# A nanobody on the strands of a PepSY-like domain

The surface covered by this nanobody was a run of β-strands, where aromatic and aliphatic side chains lay among charged ones, bordered by largely polar loops. It belonged to a beta-lactamase-inhibitor-like PepSY-like domain-containing protein from a Chitinophagaceae bacterium. No binding measurements enter this account; every structure and effect was predicted.

Target sequence: MATVALTVSAFAADVNKVSYRAIKHFTAEFKAAENVKWEVKEQFTRARFMYDGIPMEIYYSTDGELIGTSRLVQFESLPTRALVSLKERYKGYDFAEVIYFEHAQEGTHFYITAIKDGIKKVLKVDTEGSVSVFTKY

Starting nanobody: EVQLVESGGGLVQAGGSLRLSCAASGSISSFIVMGWYRQAPGKQRVVVASITSGGSTKYSNSVKGRFTISRDNAKNTVYLQMNSLKPEDTAVYYCWLYLLLPFEYWGQGTQVTVSS

Backbone model:
């Protein structure tokens, strides 16, 4: 029994559990998606995929309603106000990759992990460039 | 820093009702799924109910028709209305909020005890 066969079976089984509504929306919106991996959880359904070299995630309710999408973006994609604020207020921090999250109903935000001396903060940035602490860990 | 505080648990006779509340210190509108889990003595923690940011709800079969999940974004609070309680509902109930990994948050739990 090959490990690859078990992995393929798990993805095939998960795809078969995905609501038709979610599959229909995904295939219409992301026709060029590559390496699509579905995960069906009790509370939501997620697809992880590559689109034009960019890793992306999309979330659906269990009945297939779009919740939101995320992708990685460059630090320089942040609003100018946020770039200035981060450089001033978080001097000496390292920044991990920026997550751009498009929530279907609540709008778009950026999430950035800022790291100094082993302490991590997740910062939330709105489209106006306002920066706040979302969580620490 | 997001913190979750559950309340509304307690002792109730079978057939009674309780309303659990989960107050978040931050905006719950940022989370894609919110929900309630429970853990009975000697059992694993299992999902009871969930609600998406879009309002879609899901219930375990054991509570469907008796429990109702809801939220109030203005108060940053998630609720679980528990009606027609049974001794089998006795457990610690945990609030859960999820945005993206690793951004998920758990409450400390509130005890619900249903006497026969």
């Amino acid at each position: 029994m090959a490990t690859v066969a078990l992995t393929v079976s798990a993805f095939a089984a998960d795809v078969n559990k995905v609501s038709y509504r979610a599959i229909k929306h995904f295939t219409a919106e992301f026709k060029a998606a590559e390496n699509v991996k579905w995960e069906v959880k009790e509370q939501f359904t997620r697809a992880r995929f590559m689109y034009d070299g960019i890793p992306m995630e999309i979330y659906y309710s269990t009945d297939g309603e779009l919740i939101g999408t995320s992708r990685l973006v460059q630090f320089e994609s942040l609003p100018t106000r946020a770039l200035v604020s981060l450089k001033e207020r978080y001097k000496g921090y390292d920044f991990a990759e920026v997550i751009y999250f498009e929530h279907a109903q609540e709008g778009t935000h950026f999430y950035i992990t800022a790291i100094k001396d082993g302490i991590k903060k997740v910062l939330k940035v709105d489209t106006e460039g306002s920066v706040s602490v979302f969580t620490k860990y | 820093e997001v913190q979750l505080v559950e309340s509304g648990g307690g002792l109730v006779q079978a057939g009674g009702s309780l309303r659990l509340s989960c107050a978040a210190s931050g905006s719950i509108s940022s989370f894609i799924v919110m929900g309630w889990y429970r853990q009975a003595p000697g059992k694993q923690r299992v999902v009871v109910a969930s609600i998406t940011s879009g309002g879609s709800t899901k219930y375990s079969n054991s509570v469907k028709g008796r429990f109702t999940i809801s939220r109030d974004n203005a108060k940053n609070t998630v609720y679980l209305q528990m009606n027609s309680l049974k001794p089998e509902d006795t457990a610690v109930y945990y609030c859960w909020l999820y945005l993206l990994l690793p951004f998920e948050y758990w409450g400390q739990g509130t005890q619900v005890t249903v006497s026969s």

Residues are numbered sequentially along each chain, without an antibody numbering scheme. Each design was made from the current lead and compared with it, beginning with the starting nanobody.

## The CDR loops across the strands

The first design combined T52K, L99Q and L100P and was predicted to weaken binding. Binder Thr52 had rested on target Ser61 and Ile67, binder Leu99 on target Tyr111 and Phe134, and binder Leu100 on target Tyr59 and Phe101. The variant could not be placed reliably. Losing two leucines from an aromatic surface was a plausible cost, though inseparable from the effect of the lysine.

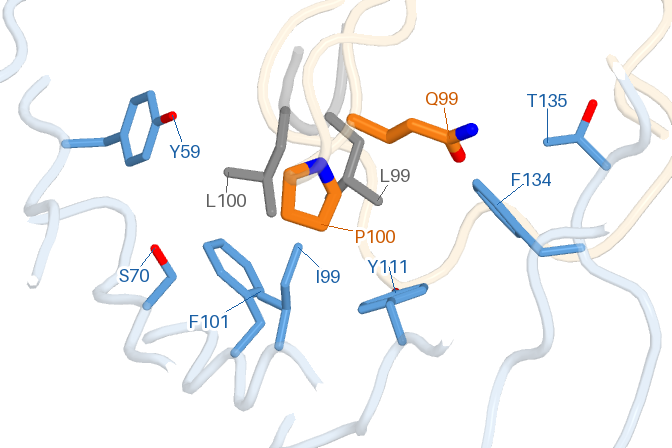
L100P and L99Q laid onto the earlier pose, with old side chains gray, new ones orange and target residues, including Tyr59, Phe101, Tyr111 and Phe134, blue. Throughout, dashed lines are the polar contacts of just the one model drawn; the text follows the consensus of the predictions, so the two can differ.

S30I, I32G and F103L together also scored below the starting nanobody. They removed the hydroxyl of binder Ser30, which had bonded to target Lys124, and the side chain of binder Ile32, which had met target Tyr59, Ile67 and Phe101. Binder Phe103 had lain against target Val122 and Tyr137. The new pose was too uncertain to show which change mattered.

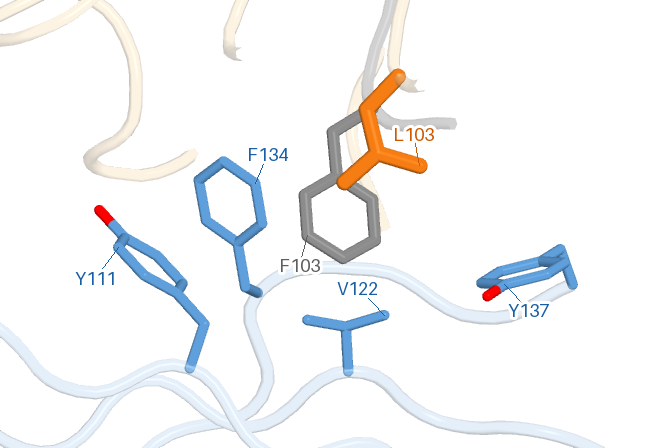
F103L overlaid on the earlier pose, with target Tyr111, Val122, Phe134 and Tyr137.

For S29N, Y98E and P102I, the predicted effect was negative. Binder Ser29 had touched target Glu106, and binder Pro102 had only grazed target Tyr137. Binder Tyr98 had done more, packing against target Phe44 and hydrogen-bonding to target Arg46. Glutamate would probably replace that aromatic packing poorly, but no dependable pose emerged to check this.

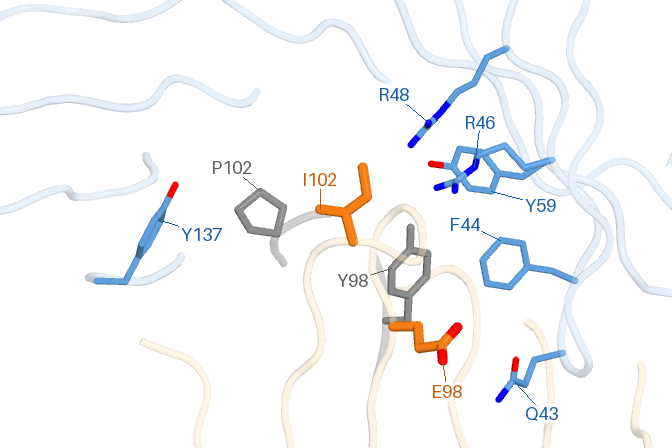
Y98E and P102I overlaid on the earlier pose, with target Phe44, Arg46 and Tyr137.

## The target loop around Gln43

The modelled interaction got weaker with S29Q, G54Y and W96N. Binder Ser29 and Gly54 had faced one target loop, the serine against Glu106 and the glycine just reaching Gln105, while binder Trp96 had leaned on target Gln43 in another. Without a trustworthy pose, the contacts could not explain the loss.

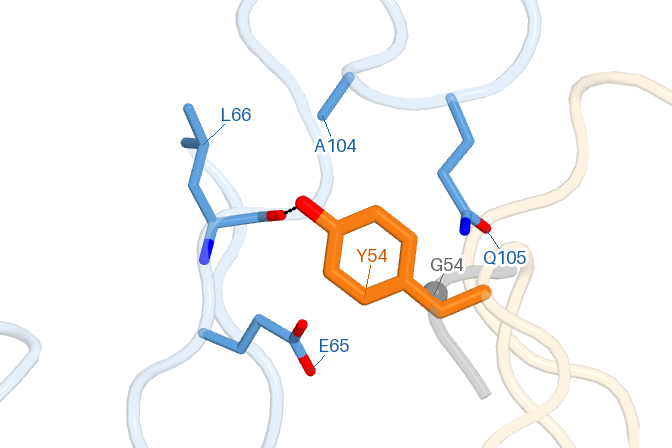
G54Y beside target Glu65, Leu66, Ala104 and Gln105.

S50H alone scored about level with the starting nanobody and was not kept. Binder Ser50, in CDR2, had sat against target Gln43. Where the larger histidine ring would lie remained unresolved.

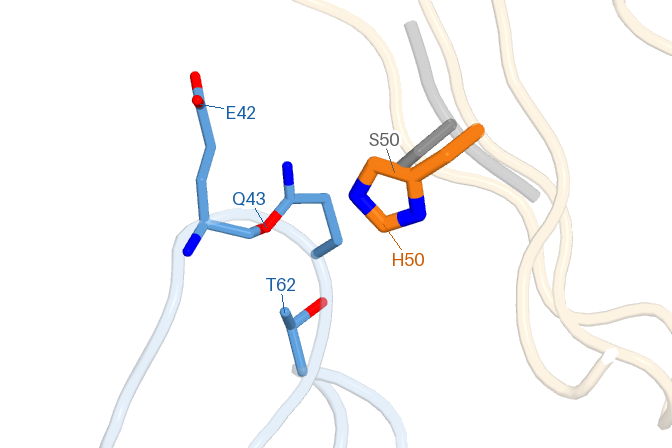
S50H with target Glu42, Gln43 and Thr62.

Pairing V33A with W96N was predicted to strengthen binding greatly, and this design became the current lead. Binder Val33 had packed against target Gln43 and Phe44, whereas alanine only brushed the glutamine. At binder position 96, asparagine replaced the packing of tryptophan with a hydrogen bond to the same glutamine. Binder Tyr37 and Tyr98 gained packing on it too, and the backbone of binder Phe31 bonded to target His103.

The smaller side chains may have made room for target Gln43 while giving its amide a polar partner. Neither substitution could be credited alone, and W96N had already appeared in a design that scored lower.

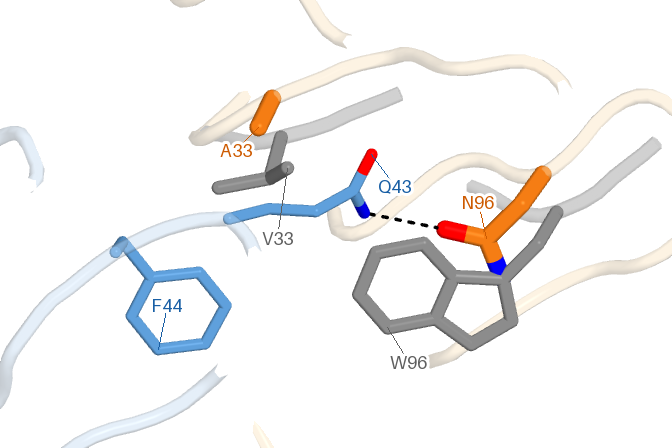
V33A and W96N next to target Gln43 and Phe44.

A33F, made on this new lead, had a strongly negative predicted effect. It put a large ring where binder Ala33 had made only glancing contact with target Gln43. Crowding of the glutamine was a reasonable inference, although the complex could not be modelled with confidence.

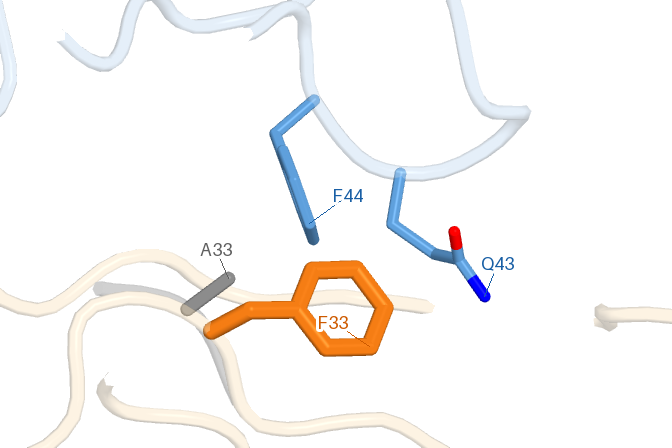
A33F next to target Gln43 and Phe44.

## The aromatic patch and its arginines

With L101S the modelled interaction got stronger, and the substitution was carried forward. Binder Leu101, in CDR3, had lain against target Phe44 and Arg46. Serine instead hydrogen-bonded to target Arg48 and, through its backbone, to target Tyr59, suggesting that a small polar group suited this charged spot. Binder Tyr98 also regained its bond to target Arg46, although some packing was lost, including that of binder Leu100 on target Tyr59.

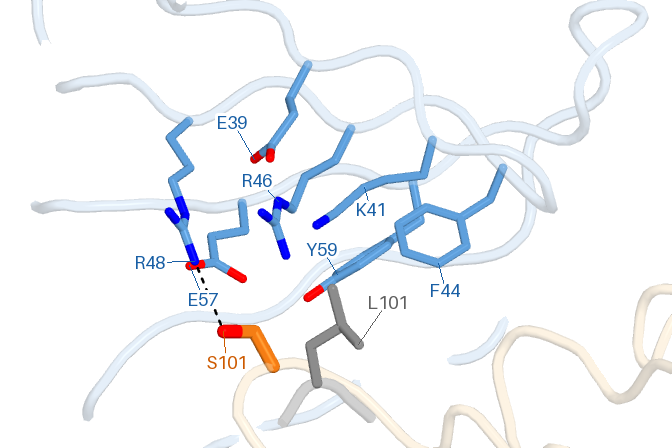
L101S among target Phe44, Arg46, Arg48 and Tyr59.

A design carrying I32Y, Y98L and F103G scored far below the current lead. Binder Ile32 had nestled among target Phe44, Tyr59, Ile67 and Phe101; binder Tyr98 had engaged target Phe44 and Arg46; and binder Phe103 had covered target Ile99 and Val122. No reliable placement was found, perhaps because all these packing sites were disturbed at once.

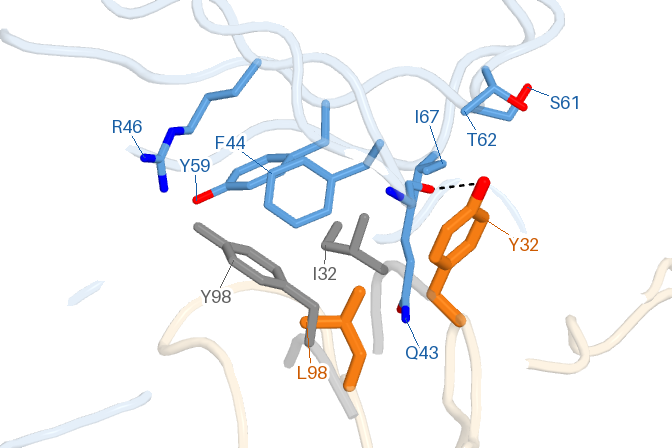
I32Y and Y98L with target Phe44, Arg46, Tyr59 and Ile67.

Y98L by itself was predicted to weaken binding sharply. Leucine still reached target Phe44 but had no hydroxyl to offer target Arg46, and the bond from binder Asn96 to target Gln43 disappeared as well. Hydrophobic contact alone was apparently insufficient here, and this substitution could have accounted for much of the preceding loss.

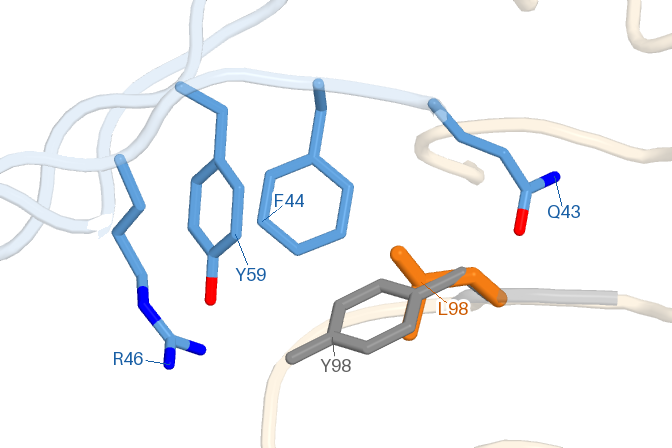
Y98L with target Gln43, Phe44, Arg46 and Tyr59.

The predicted effect of S53Q, L100I and Y105V was positive, and all three entered the current lead. Binder Gln53 kept the serine's hydrogen bond and packing with target His103 and extended to target Glu106. At binder position 100, leucine had met target Phe101 and Tyr111, whereas isoleucine met target Tyr59, Ser70 and Phe101. Binder Val105 retained the tyrosine's contact with target Phe134 but not with Thr135.

Binder Ser101 also gained a bond to target Arg46. Longer reach in CDR2 or a better-fitting branch in CDR3 might have helped, but their shares could not be separated.

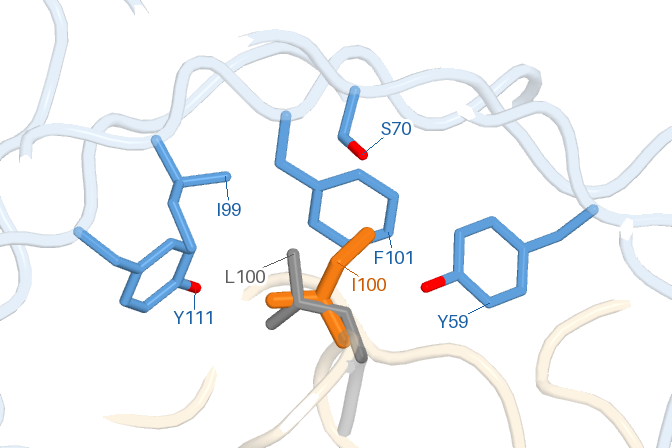
L100I against target Tyr59, Ser70, Phe101 and Tyr111.

## The end of CDR1

G35F with T52V made the modelled interaction much weaker. The backbone of binder Gly35 had hydrogen-bonded to target Gln43; phenylalanine lost that bond and scarcely reached target Glu42 and Gln43. Binder Val52 lay against target Gln43, away from the threonine's partners, target Ser61 and Ile67. Binder Ser27 and Ser29 also lost their respective bonds to target Lys124 and His109, suggesting that the nanobody had shifted.

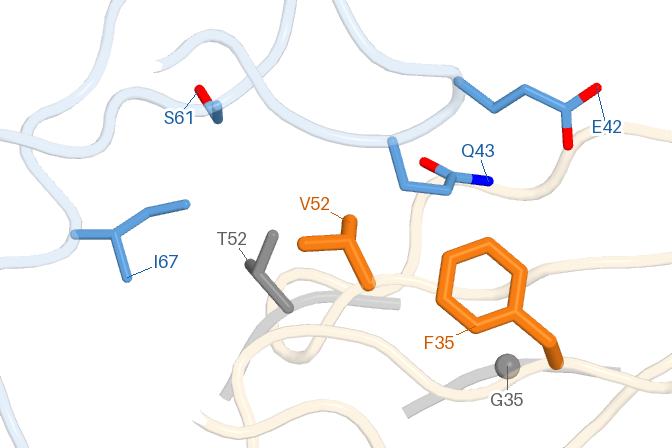
T52V and G35F with target Glu42, Gln43, Ser61 and Ile67.

I32L, an exchange of isomers, scored far below the current lead. Leucine kept the contacts with target Phe44, Tyr59 and Phe101 but missed target Ile67. Hydrogen bonds were also lost from binder Gly35 to target Gln43 and from binder Ser101 to target Arg48 and Tyr59. Since size and hydrophobicity hardly changed, the site appeared to depend on where the side chain branched.

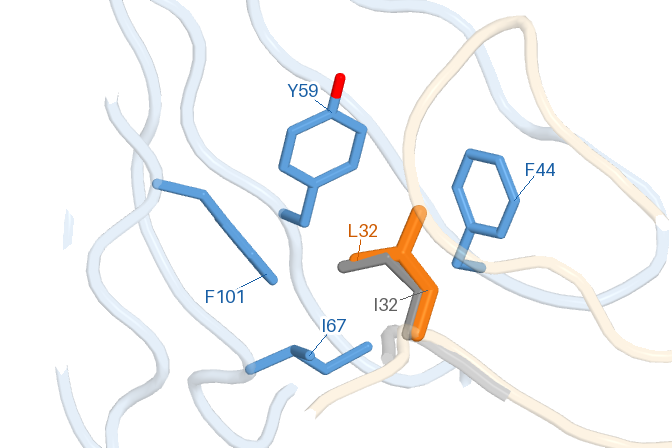
I32L among target Phe44, Tyr59, Ile67 and Phe101.

The single substitution G35K was predicted to weaken binding greatly. Lysine lay against target Gln43 without the glycine's backbone hydrogen bond, and the bonds from binder Ser27 to target Lys124 and binder Ser29 to target His109 again disappeared. That such different side chains as lysine and phenylalanine accompanied the same losses pointed to a lack of room.

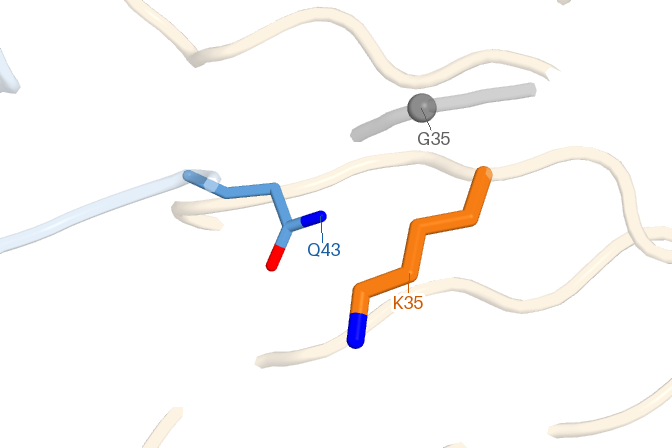
G35K beside target Gln43.

## CDR3 and the target's C-terminal strands

Y98I and F103E together had a negative predicted effect. Binder Glu103 formed salt bridges with target Lys41 and Arg46, giving up the phenylalanine's packing on target Ile99, Val122 and Tyr137. Binder Ile98 touched target Gln43 and Phe44, while binder Ala33 and Gly35 lost their contacts with that glutamine.

The new charge pairs seemingly did not repay these losses. In the current lead, binder Tyr98 had packed on target Phe44 without bonding to target Arg46, so any advantage of tyrosine here may have come from its ring.

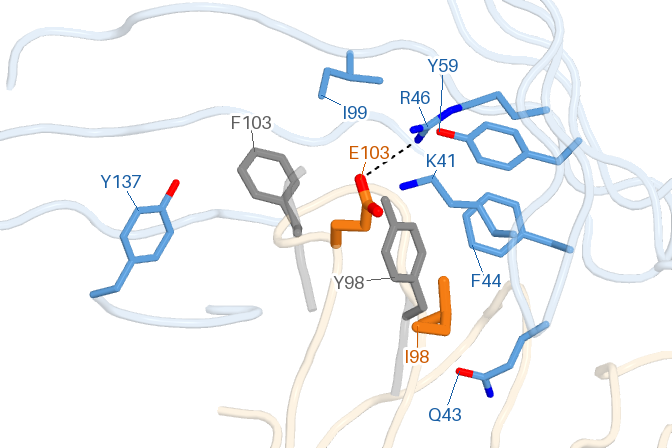
F103E and Y98I with target Lys41, Phe44, Arg46, Ile99 and Tyr137.

S29N with F103L left the modelled interaction essentially unchanged, and the current lead was retained. Binder Leu103 stayed on target Ile99 and Val122, trading target Tyr137 for Tyr111. Binder Asn29 kept the bond to target Lys124 and still touched target His109, though without the serine's hydrogen bond to it. Both positions seemed to tolerate a replacement of similar chemistry, at least in combination.

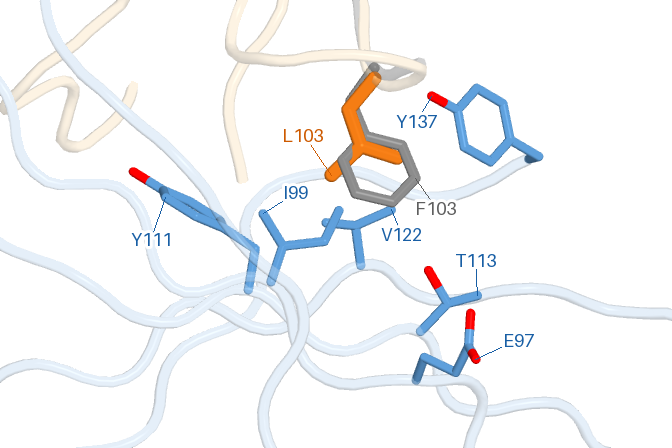
F103L against target Ile99, Tyr111, Val122 and Tyr137.

Combining S56T, L99E and F103L gave a design that scored far below the current lead. Binder Thr56 touched target Ser61 and lost the serine's bond to target Glu65. Binder Glu99 remained against target Tyr111 and Phe134, adding a hydrogen bond to the tyrosine and a salt bridge to target Lys124, which lost its bonds to binder Ser27. Binder Leu103 lay on target Tyr111, Val122 and Phe134.

Because F103L had been tolerated alongside S29N, the other substitutions were likelier causes. Stripping water from a carboxylate to set it between aromatic rings may have cost more than the salt bridge returned.

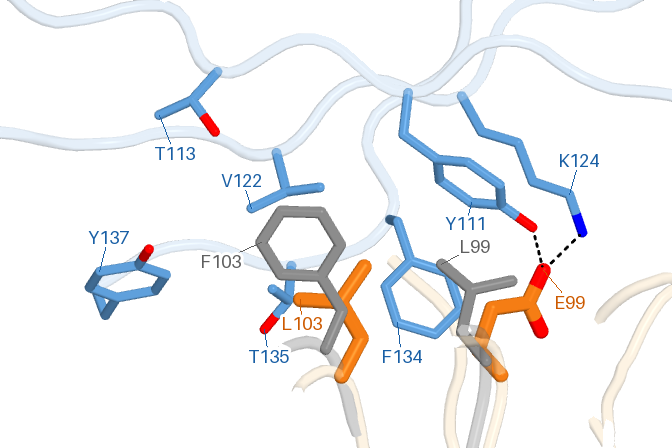
F103L and L99E with target Tyr111, Val122, Lys124 and Phe134.

## The interface as a whole

The best design overall carried V33A, S53Q, W96N, L100I, L101S and Y105V. It scored far above the starting nanobody, and its interface was predicted with confidence.

Final sequence: EVQLVESGGGLVQAGGSLRLSCAASGSISSFIAMGWYRQAPGKQRVVVASITQGGSTKYSNSVKGRFTISRDNAKNTVYLQMNSLKPEDTAVYYCNLYLISPFEVWGQGTQVTVSS

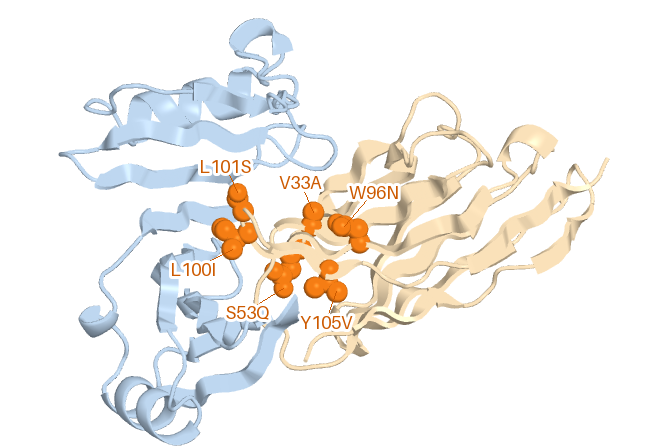
The whole final complex, with the target pale blue, the binder pale orange and side chains that differ from the start as orange spheres.

The predictions favored a hydrophobic centre of well-matched shape. It comprised binder Ile32 among target Phe44, Tyr59, Ile67 and Phe101, binder Tyr98 on target Phe44, aliphatic side chains at binder positions 99 and 100, and phenylalanine or leucine at binder position 103.

Around target Gln43 they favored space and hydrogen bonds, supplied by binder Ala33, Gly35 and Asn96 with framework Tyr37. Facing the target's arginines, serine was preferred to leucine at binder position 101. Polar binder residues lined the rim, with Ser27, Ser29 and Ser30 at target Lys124 and His109, Gln53 at target His103, and Ser56 at target Glu65.

The predictions argued against bulk at binder positions 33 and 35, against reshaping binder Ile32 and against removing the ring of binder Tyr98. Less certainly, since those substitutions came in combinations, they also disfavored glutamate at binder positions 99 and 103, even where it formed salt bridges.